# Fitting a nanobody to a RovC-like domain

This site posed a mixed chemical problem: leucines lay among charged residues on a helical face, beside a short strand offering backbone hydrogen bonds. The target was a T6SS transcription factor RovC-like DNA binding domain-containing protein from Alphaproteobacteria. All structures and binding changes here were computed, not measured.

Target: MTTPQLEPPVTDTPPPSDTLTDYDRLHLVTYLRLLDAEADGADPDEVARIVLRIDPAREPERARHAHATHLARAQWMSRVGYRHLLQQGMH

Starting nanobody: EVQLVESGGGLVQPGRSLTLSCAASGFTVSDNVVGWYRQAPGKQRELVAAISAGNSAVADSVKGRFTISRDNAKNSIYLQMNSLRPEDTALYYCAARIEEDDSYYWGQGTQVTVSS

Backbone model:
């Protein structure tokens, strides 16, 4: 059995902040999936389509921008700001 | 067929600990995003913790108290819940994202009640 989506749609960029935002709290799984995809070397256009649900064929600039900004936010959280909340796996 | 079976819920006093278990079948836990969500009466279902092939996430509201883990040999995930509080009272669900769409597969849930 499946249920409706729990993560809200993404915006073009996460709100800029030096601290954790409500947007971040709602998109932790999105960030986790972006980190996995980056580690696997996935095509950024496919990541935008699948994880961010932005069609790169219809909105190529939005897809690339949203992917870059959300990935950067996820990497910042996992490396610097909030490693207790979003952790990369074994080193 | 995909199945997720939770166990380990119960009634506990504040400050105590519980371990929830989720046994998965029909897919490989280590290849997918699997996690714990909870729903308290009158509230929206919310993420507690999730684990994937290479990463994990824990909600801010439970950081430092709850820990997610995975046992690949048993195809299972666990939620260690320490320092339980009455506000942790909820139905706890195991959930997985297996397909490329936004759908989750859900277990039936296991009740955790934290009360004196």
């Amino acid at each position: 059995m499946t249920t409706p989506q729990l993560e809200p749609p993404v915006t073009d960029t996460p709100p800029p902040s030096d601290t954790l935002t409500d947007y971040d709290r709602l998109h932790l799984v999105t960030y986790l999936r972006l980190l996995d995809a980056e580690a696997d070397g996935a095509d950024p256009d496919e990541v935008a389509r699948i994880v961010l649900r932005i069609d790169p064929a219809r909105e190529p600039e939005r897809a690339r921008h949203a992917h870059a900004t959300h990935l950067a936010r996820a990497q910042w959280m996992s490396r610097v700001g909030y490693r207790h909340l979003l952790q990369q796996g074994m080193h | 067929e995909v199945q997720l079976v939770e166990s380990g819920g119960g009634l506990v006093q504040p400050g105590r600990s519980l371990t929830l278990s989720c046994a998965a079948s029909g897919f490989t836990v280590s290849d997918n995003v699997v996690g714990w969500y909870r729903q308290a009466p009158g509230k929206q279902r919310e993420l507690v913790a999730a684990i994937s092939a290479g990463n994990s996430a824990v909600a801010d509201s439970v950081k430092g108290r709850f820990t997610i883990s995975r046992d690949n040999a048993k195809n299972s995930i666990y939620l260690q819940m320490n320092s339980l509080r009455p506000e942790d009272t909820a139905l706890y669900y195991c959930a997985a994202r297996i397909e490329e769409d936004d759908s989750y597969y859900w277990g039936q849930g296991t009740q955790v009640t934290v009360s004196s």

Numbering runs sequentially along each chain, without an antibody scheme. Each mutant was built on the template, the best design so far, and swaps always refer to the binder.

## CDR2 and CDR3 against the helical face

The first mutant combined N55Y and A57V in CDR2. N55 had touched target L35 and Q88 and hydrogen-bonded to D36, while A57 only grazed target L28, L32, L85 and L86. Taken together, the swaps were predicted to favor binding, and this became the template. Y55 lost the hydrogen bond but spread across target L32, L35, D36, Q87 and Q88, while V57 settled against L28, L32 and L86. Broader packing probably helped.

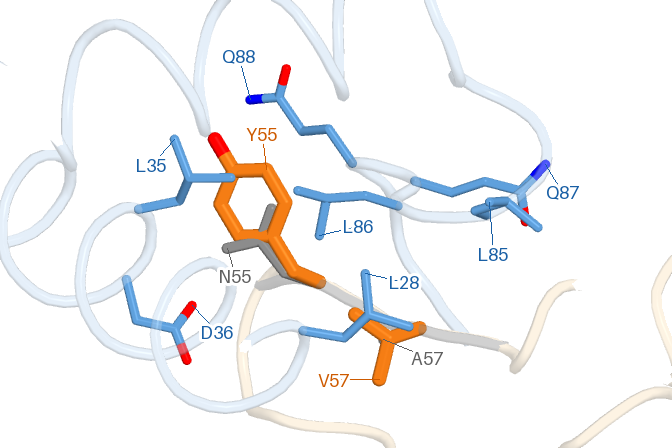
N55Y and A57V near target L28, L35, D36 and L85 to Q88, with old side chains gray, new ones orange and target residues blue. Throughout, dashed lines are the polar contacts of just the one model drawn; the discussion ignores those that don't recur across predictions.

Next came V57L, at that leucine patch, and R97W in CDR3, where arginine had paired with target E7 but sat near the like-charged R33. This mutant was predicted to bind far less strongly than the template. L57 kept valine's partners and W97 met target L6 and R33, but binder V33 and S52 came away from target L32. Added bulk may have displaced these neighbors.

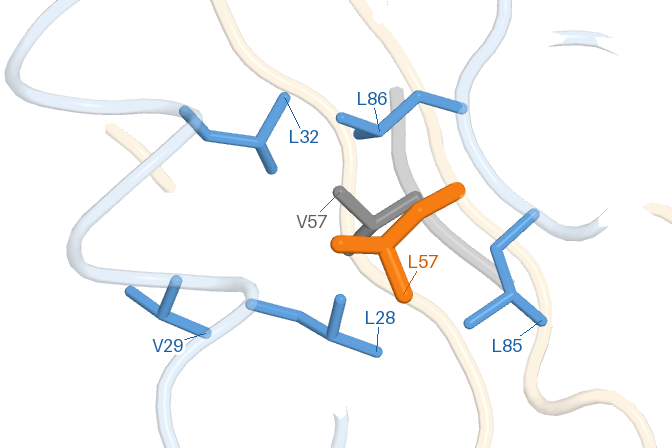
V57L beside target L28, V29, L32, L85 and L86.

Y55D and S103K replaced the broadly packed tyrosine and a CDR3 serine that skimmed target T3. With these swaps, the nanobody was expected to bind far worse. No reliable pose emerged, so contacts could not explain why, though a carboxylate beside leucines would plausibly be costly.

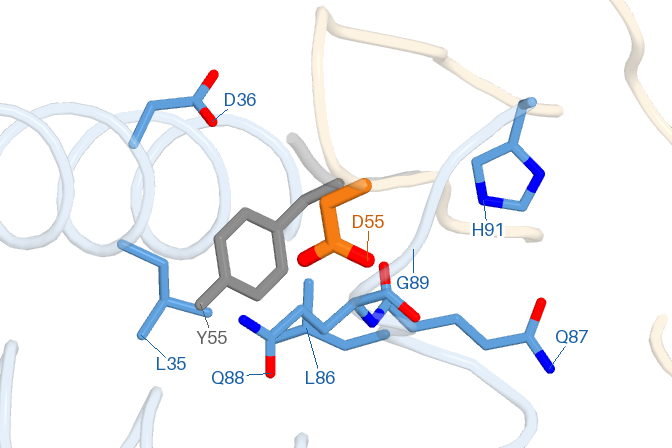
Y55D laid onto the template's pose, near target L35, D36, Q87 and Q88.

Y55L changed the same tyrosine, while D102I replaced a CDR3 aspartate resting against target R53. Predicted affinity fell sharply. I102 kept that contact, but L55 reached only target L32 and L35, and binder G54 lost its backbone hydrogen bond to target D36. Leucine may have been too short to span helix and strand.

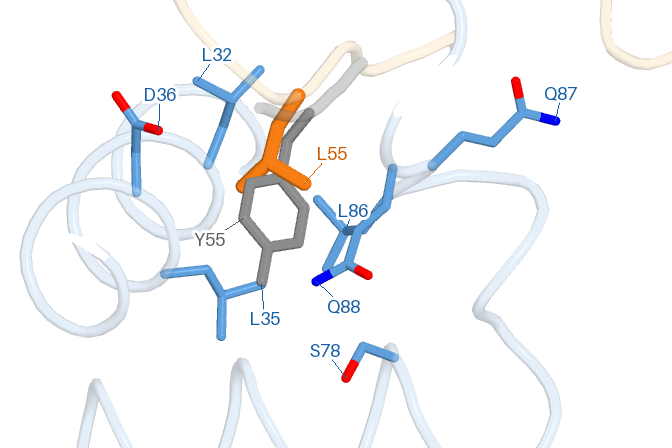
Y55L among target L32, L35, D36, Q87 and Q88.

A53R replaced a CDR2 alanine that hardly reached target D36, and R97L removed the arginine near target E7 and R33. In the model, the pair appeared to favor binding, and both swaps joined the template. Binder R53 formed a salt bridge with target D40, while L97 lay against target R33. The new charge pair, the relief of repulsion, or both apparently outweighed losing the salt bridge and binder Y104's hydrogen bond to target E7.

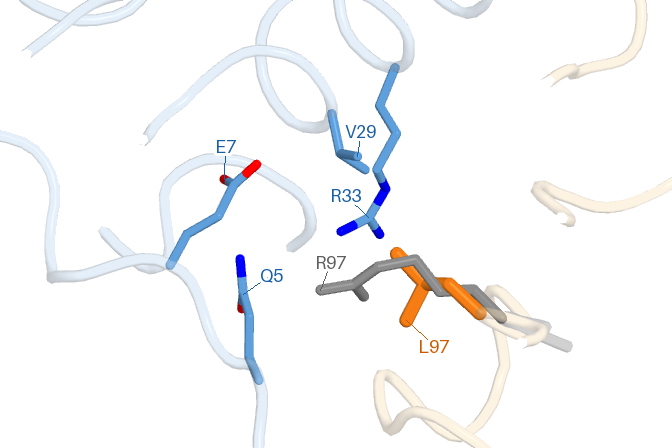
R97L with target Q5, E7, V29 and R33.

## The leucine patch and the strand edge

R53N and V57K altered the partner of target D40 and the valine touching target L28, L32 and L86. The mutant was modelled as binding much less strongly than the template and had no dependable pose. Burying lysine's charge among leucines was a likely penalty, although giving up the salt bridge could also have mattered.

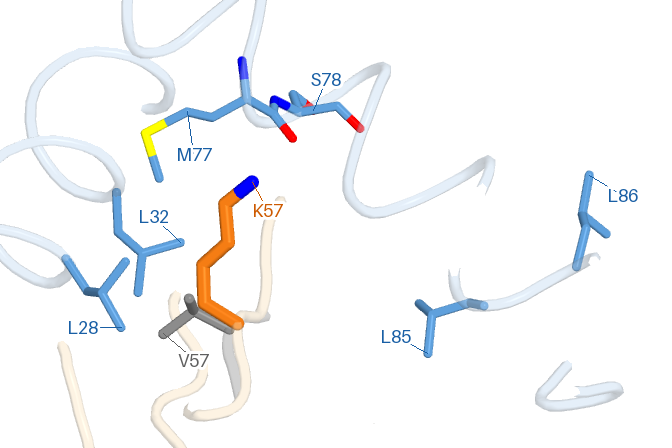
V57K amid target L28, L32, M77, S78, L85 and L86.

D31Q changed a CDR1 residue without a steady contact, and V58I changed one that held target L85 through packing and a backbone hydrogen bond. The nanobody was expected to bind about equally well, so the template stayed. Q31 remained unengaged and I58 kept both interactions, which probably explained the tolerance.

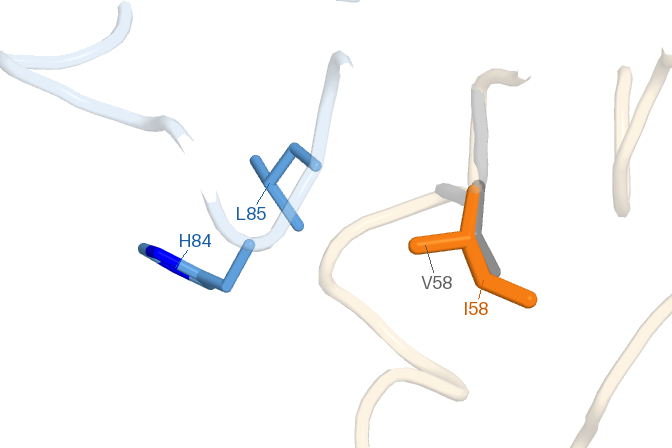
V58I beside target H84 and L85.

S56I replaced a serine bonded backbone to backbone with target Q87, while V57A shortened the valine on the leucine patch. Computed affinity was essentially flat. I56 preserved the bond, which needs no particular side chain. A57 only brushed the leucines, suggesting that valine's extra packing mattered little.

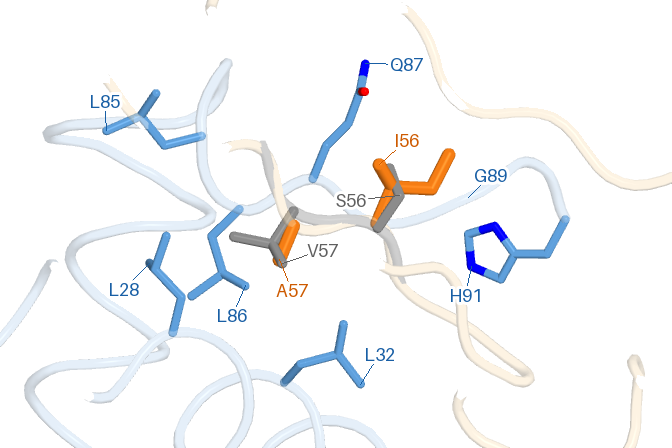
S56I and V57A near target L28, L32, L85, L86 and Q87.

V57A was then paired with V58I, changing the valines on the leucine patch and on target L85. Together they appeared neutral for predicted binding. A57 again made little contact, I58 kept its backbone bond, and binder I51 and R70 picked up target H91. The backbone pairing perhaps mattered more than the exact size of these side chains.

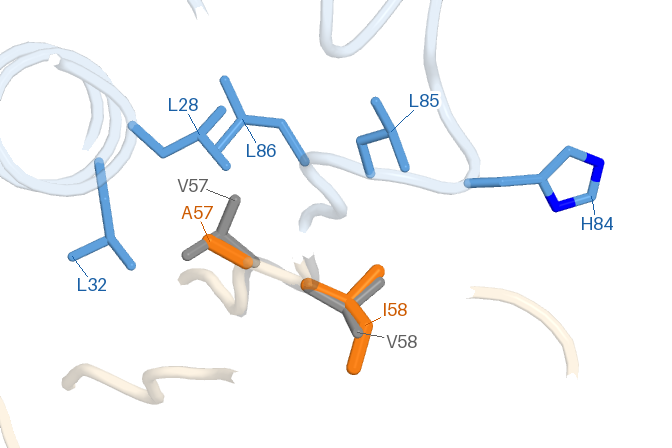
V57A and V58I with target L28, L32, H84, L85 and L86.

## The CDR2 turn and the target's acidic residues

G54S replaced a glycine whose backbone bonded to target D36 and G89, and D102E lengthened an aspartate that now bridged target R33 and R53. In the model, this mutant seemed to bind about as strongly as the template. S54 retained both bonds, while E102 traded the salt bridges for contact with target I50. Those bridges may have contributed little net stability.

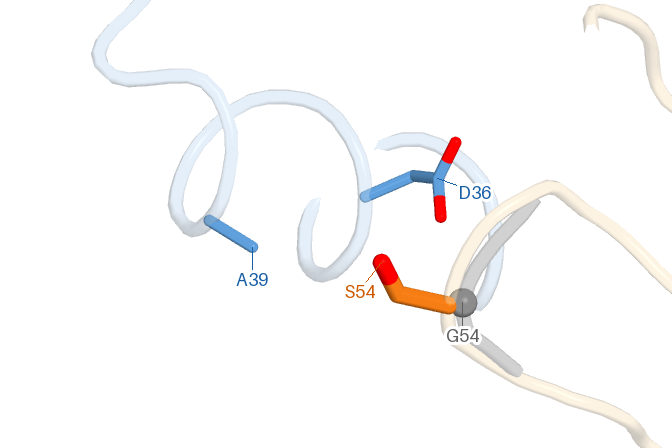
G54S next to target D36 and A39.

Y55F removed the hydroxyl from the ring lying on target L35, D36, Q87 and Q88, while S56D altered the backbone partner of target Q87. With both made, the nanobody was expected to bind worse. F55 kept the ring's contacts and D56 the backbone bond, but binder V33 lost target L32 and binder D102 lost its bridge to target R33. Either the missing hydroxyl or the added charge could have been responsible.

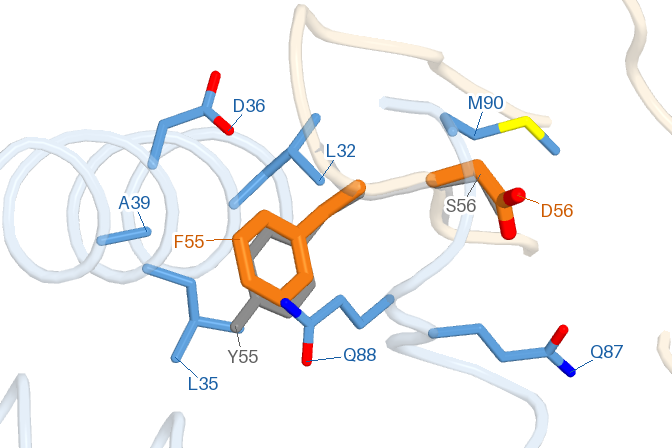
Y55F and S56D near target L32, L35, D36, Q87 and Q88.

R53K exchanged the arginine paired with target D40, and S103E replaced a serine that grazed target T2 and T3. Predicted affinity held about level. K53 maintained the salt bridge and E103 found no steady partner, suggesting that either positive side chain could serve target D40.

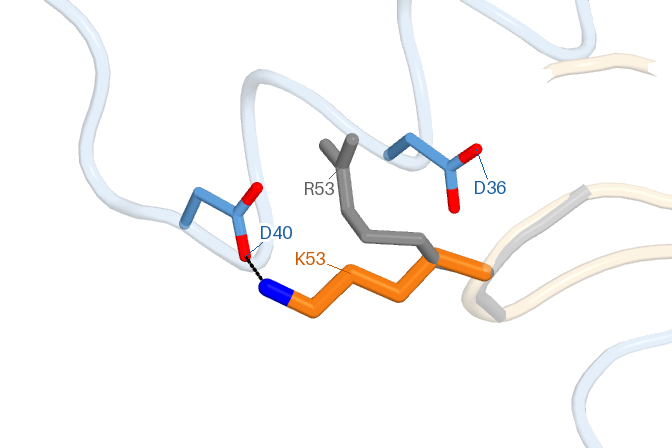
R53K with target D36 and D40.

R53K was also combined with S52Y, at a serine that touched target L32 and hydrogen-bonded to D36. Together, these swaps were predicted to disfavor binding heavily, and no trustworthy pose was found. Since lysine had just been tolerated, suspicion fell on tyrosine, probably too large for the serine's space.

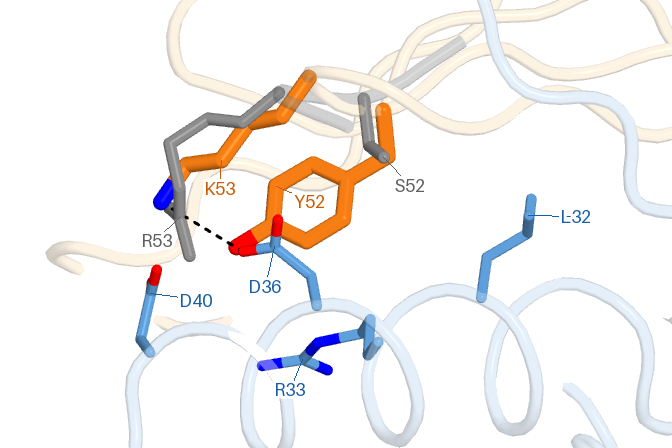
S52Y and R53K near target L32, R33, D36 and D40.

R53H and Y55M replaced the arginine bridging to target D40 and the tyrosine spanning helix and strand. This mutant was computed to bind far less strongly than the template. H53 touched target D36 and hydrogen-bonded to D40, while M55 kept all of tyrosine's partners and added target L32 and L86. Losing the charge pair or the rigid ring may have cost more than those contacts repaid.

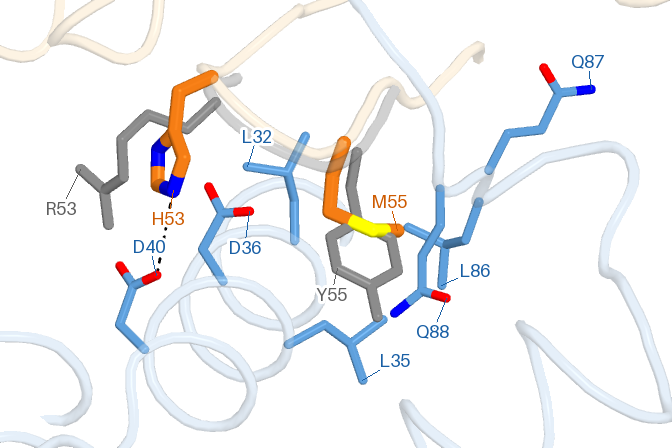
R53H and Y55M among target L32, L35, D36, D40 and L86 to Q88.

## Around target L32 and the CDR3 rim

V57A, on the leucine patch, was next joined by S103Q, at the serine skimming target T2 and T3. The nanobody was expected to bind about equally well. A57 touched the leucines lightly, and Q103 just reached target T3. Alanine's repeated tolerance suggested that N55Y had driven the first gain, though no mutant isolated it.

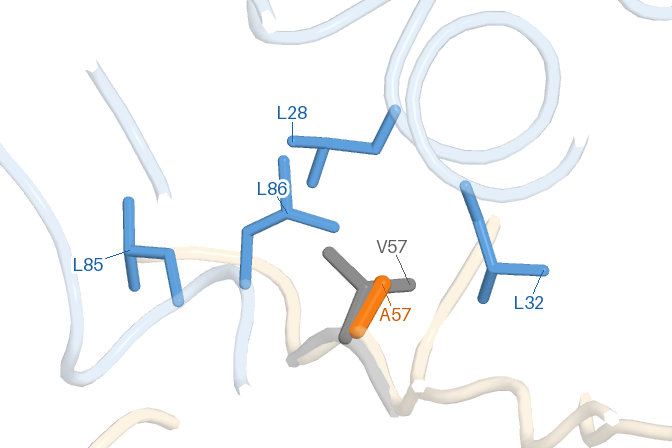
V57A facing target L28, L32, L85 and L86.

V33F enlarged a CDR1 valine resting on target L32, and E99I replaced a CDR3 glutamate that brushed target R33 and I50. Predicted affinity dropped steeply. F33 reached target V29 as well as L32, I99 had no steady partner, and binder D60 lost its packing against target R25. The larger ring may have shifted the fit along the helix.

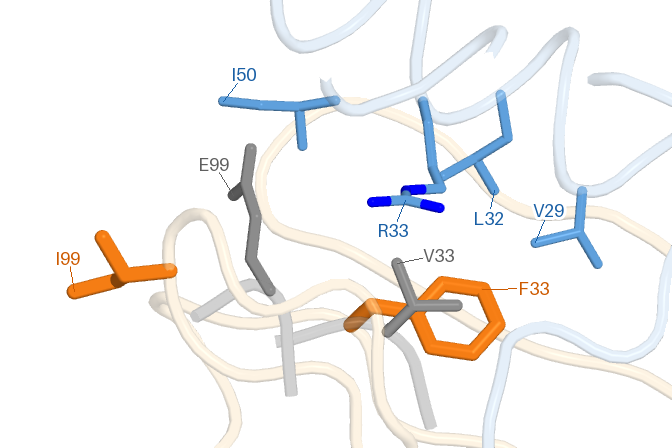
V33F and E99I near target V29, L32, R33 and I50.

## The whole interface

The best design carried A53R, N55Y, A57V and R97L, and was predicted to bind far better than the start, with a confidently modelled interface.

Final nanobody: EVQLVESGGGLVQPGRSLTLSCAASGFTVSDNVVGWYRQAPGKQRELVAAISRGYSVVADSVKGRFTISRDNAKNSIYLQMNSLRPEDTALYYCAALIEEDDSYYWGQGTQVTVSS

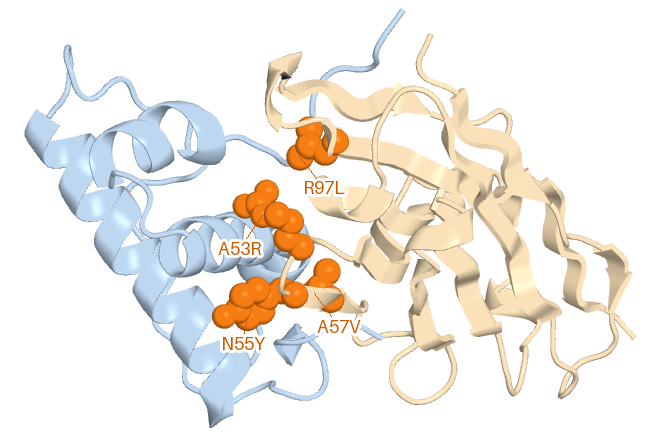
The final complex, with the target pale blue, the binder pale orange and side chains differing from the start as orange spheres.

The predictions favored an interface centered on CDR2, with the backbone of binder residues 54, 56 and 58 paired to target G89, Q87 and L85. Around it, framework L47 covered target L28 and V29, binder D60 bridged to target R25, and binder W106 held target T3 and L6.

Because swaps came in pairs, individual preferences remained inferences. On the binder, the predictions pointed to tyrosine at 55 across helix and strand, arginine or lysine at 53 facing target D40, valine or alanine at 57, and leucine at 97 beside target R33. They argued against large rings at 33 and 52, extra bulk or charge at 57, and giving up the tyrosine at 55.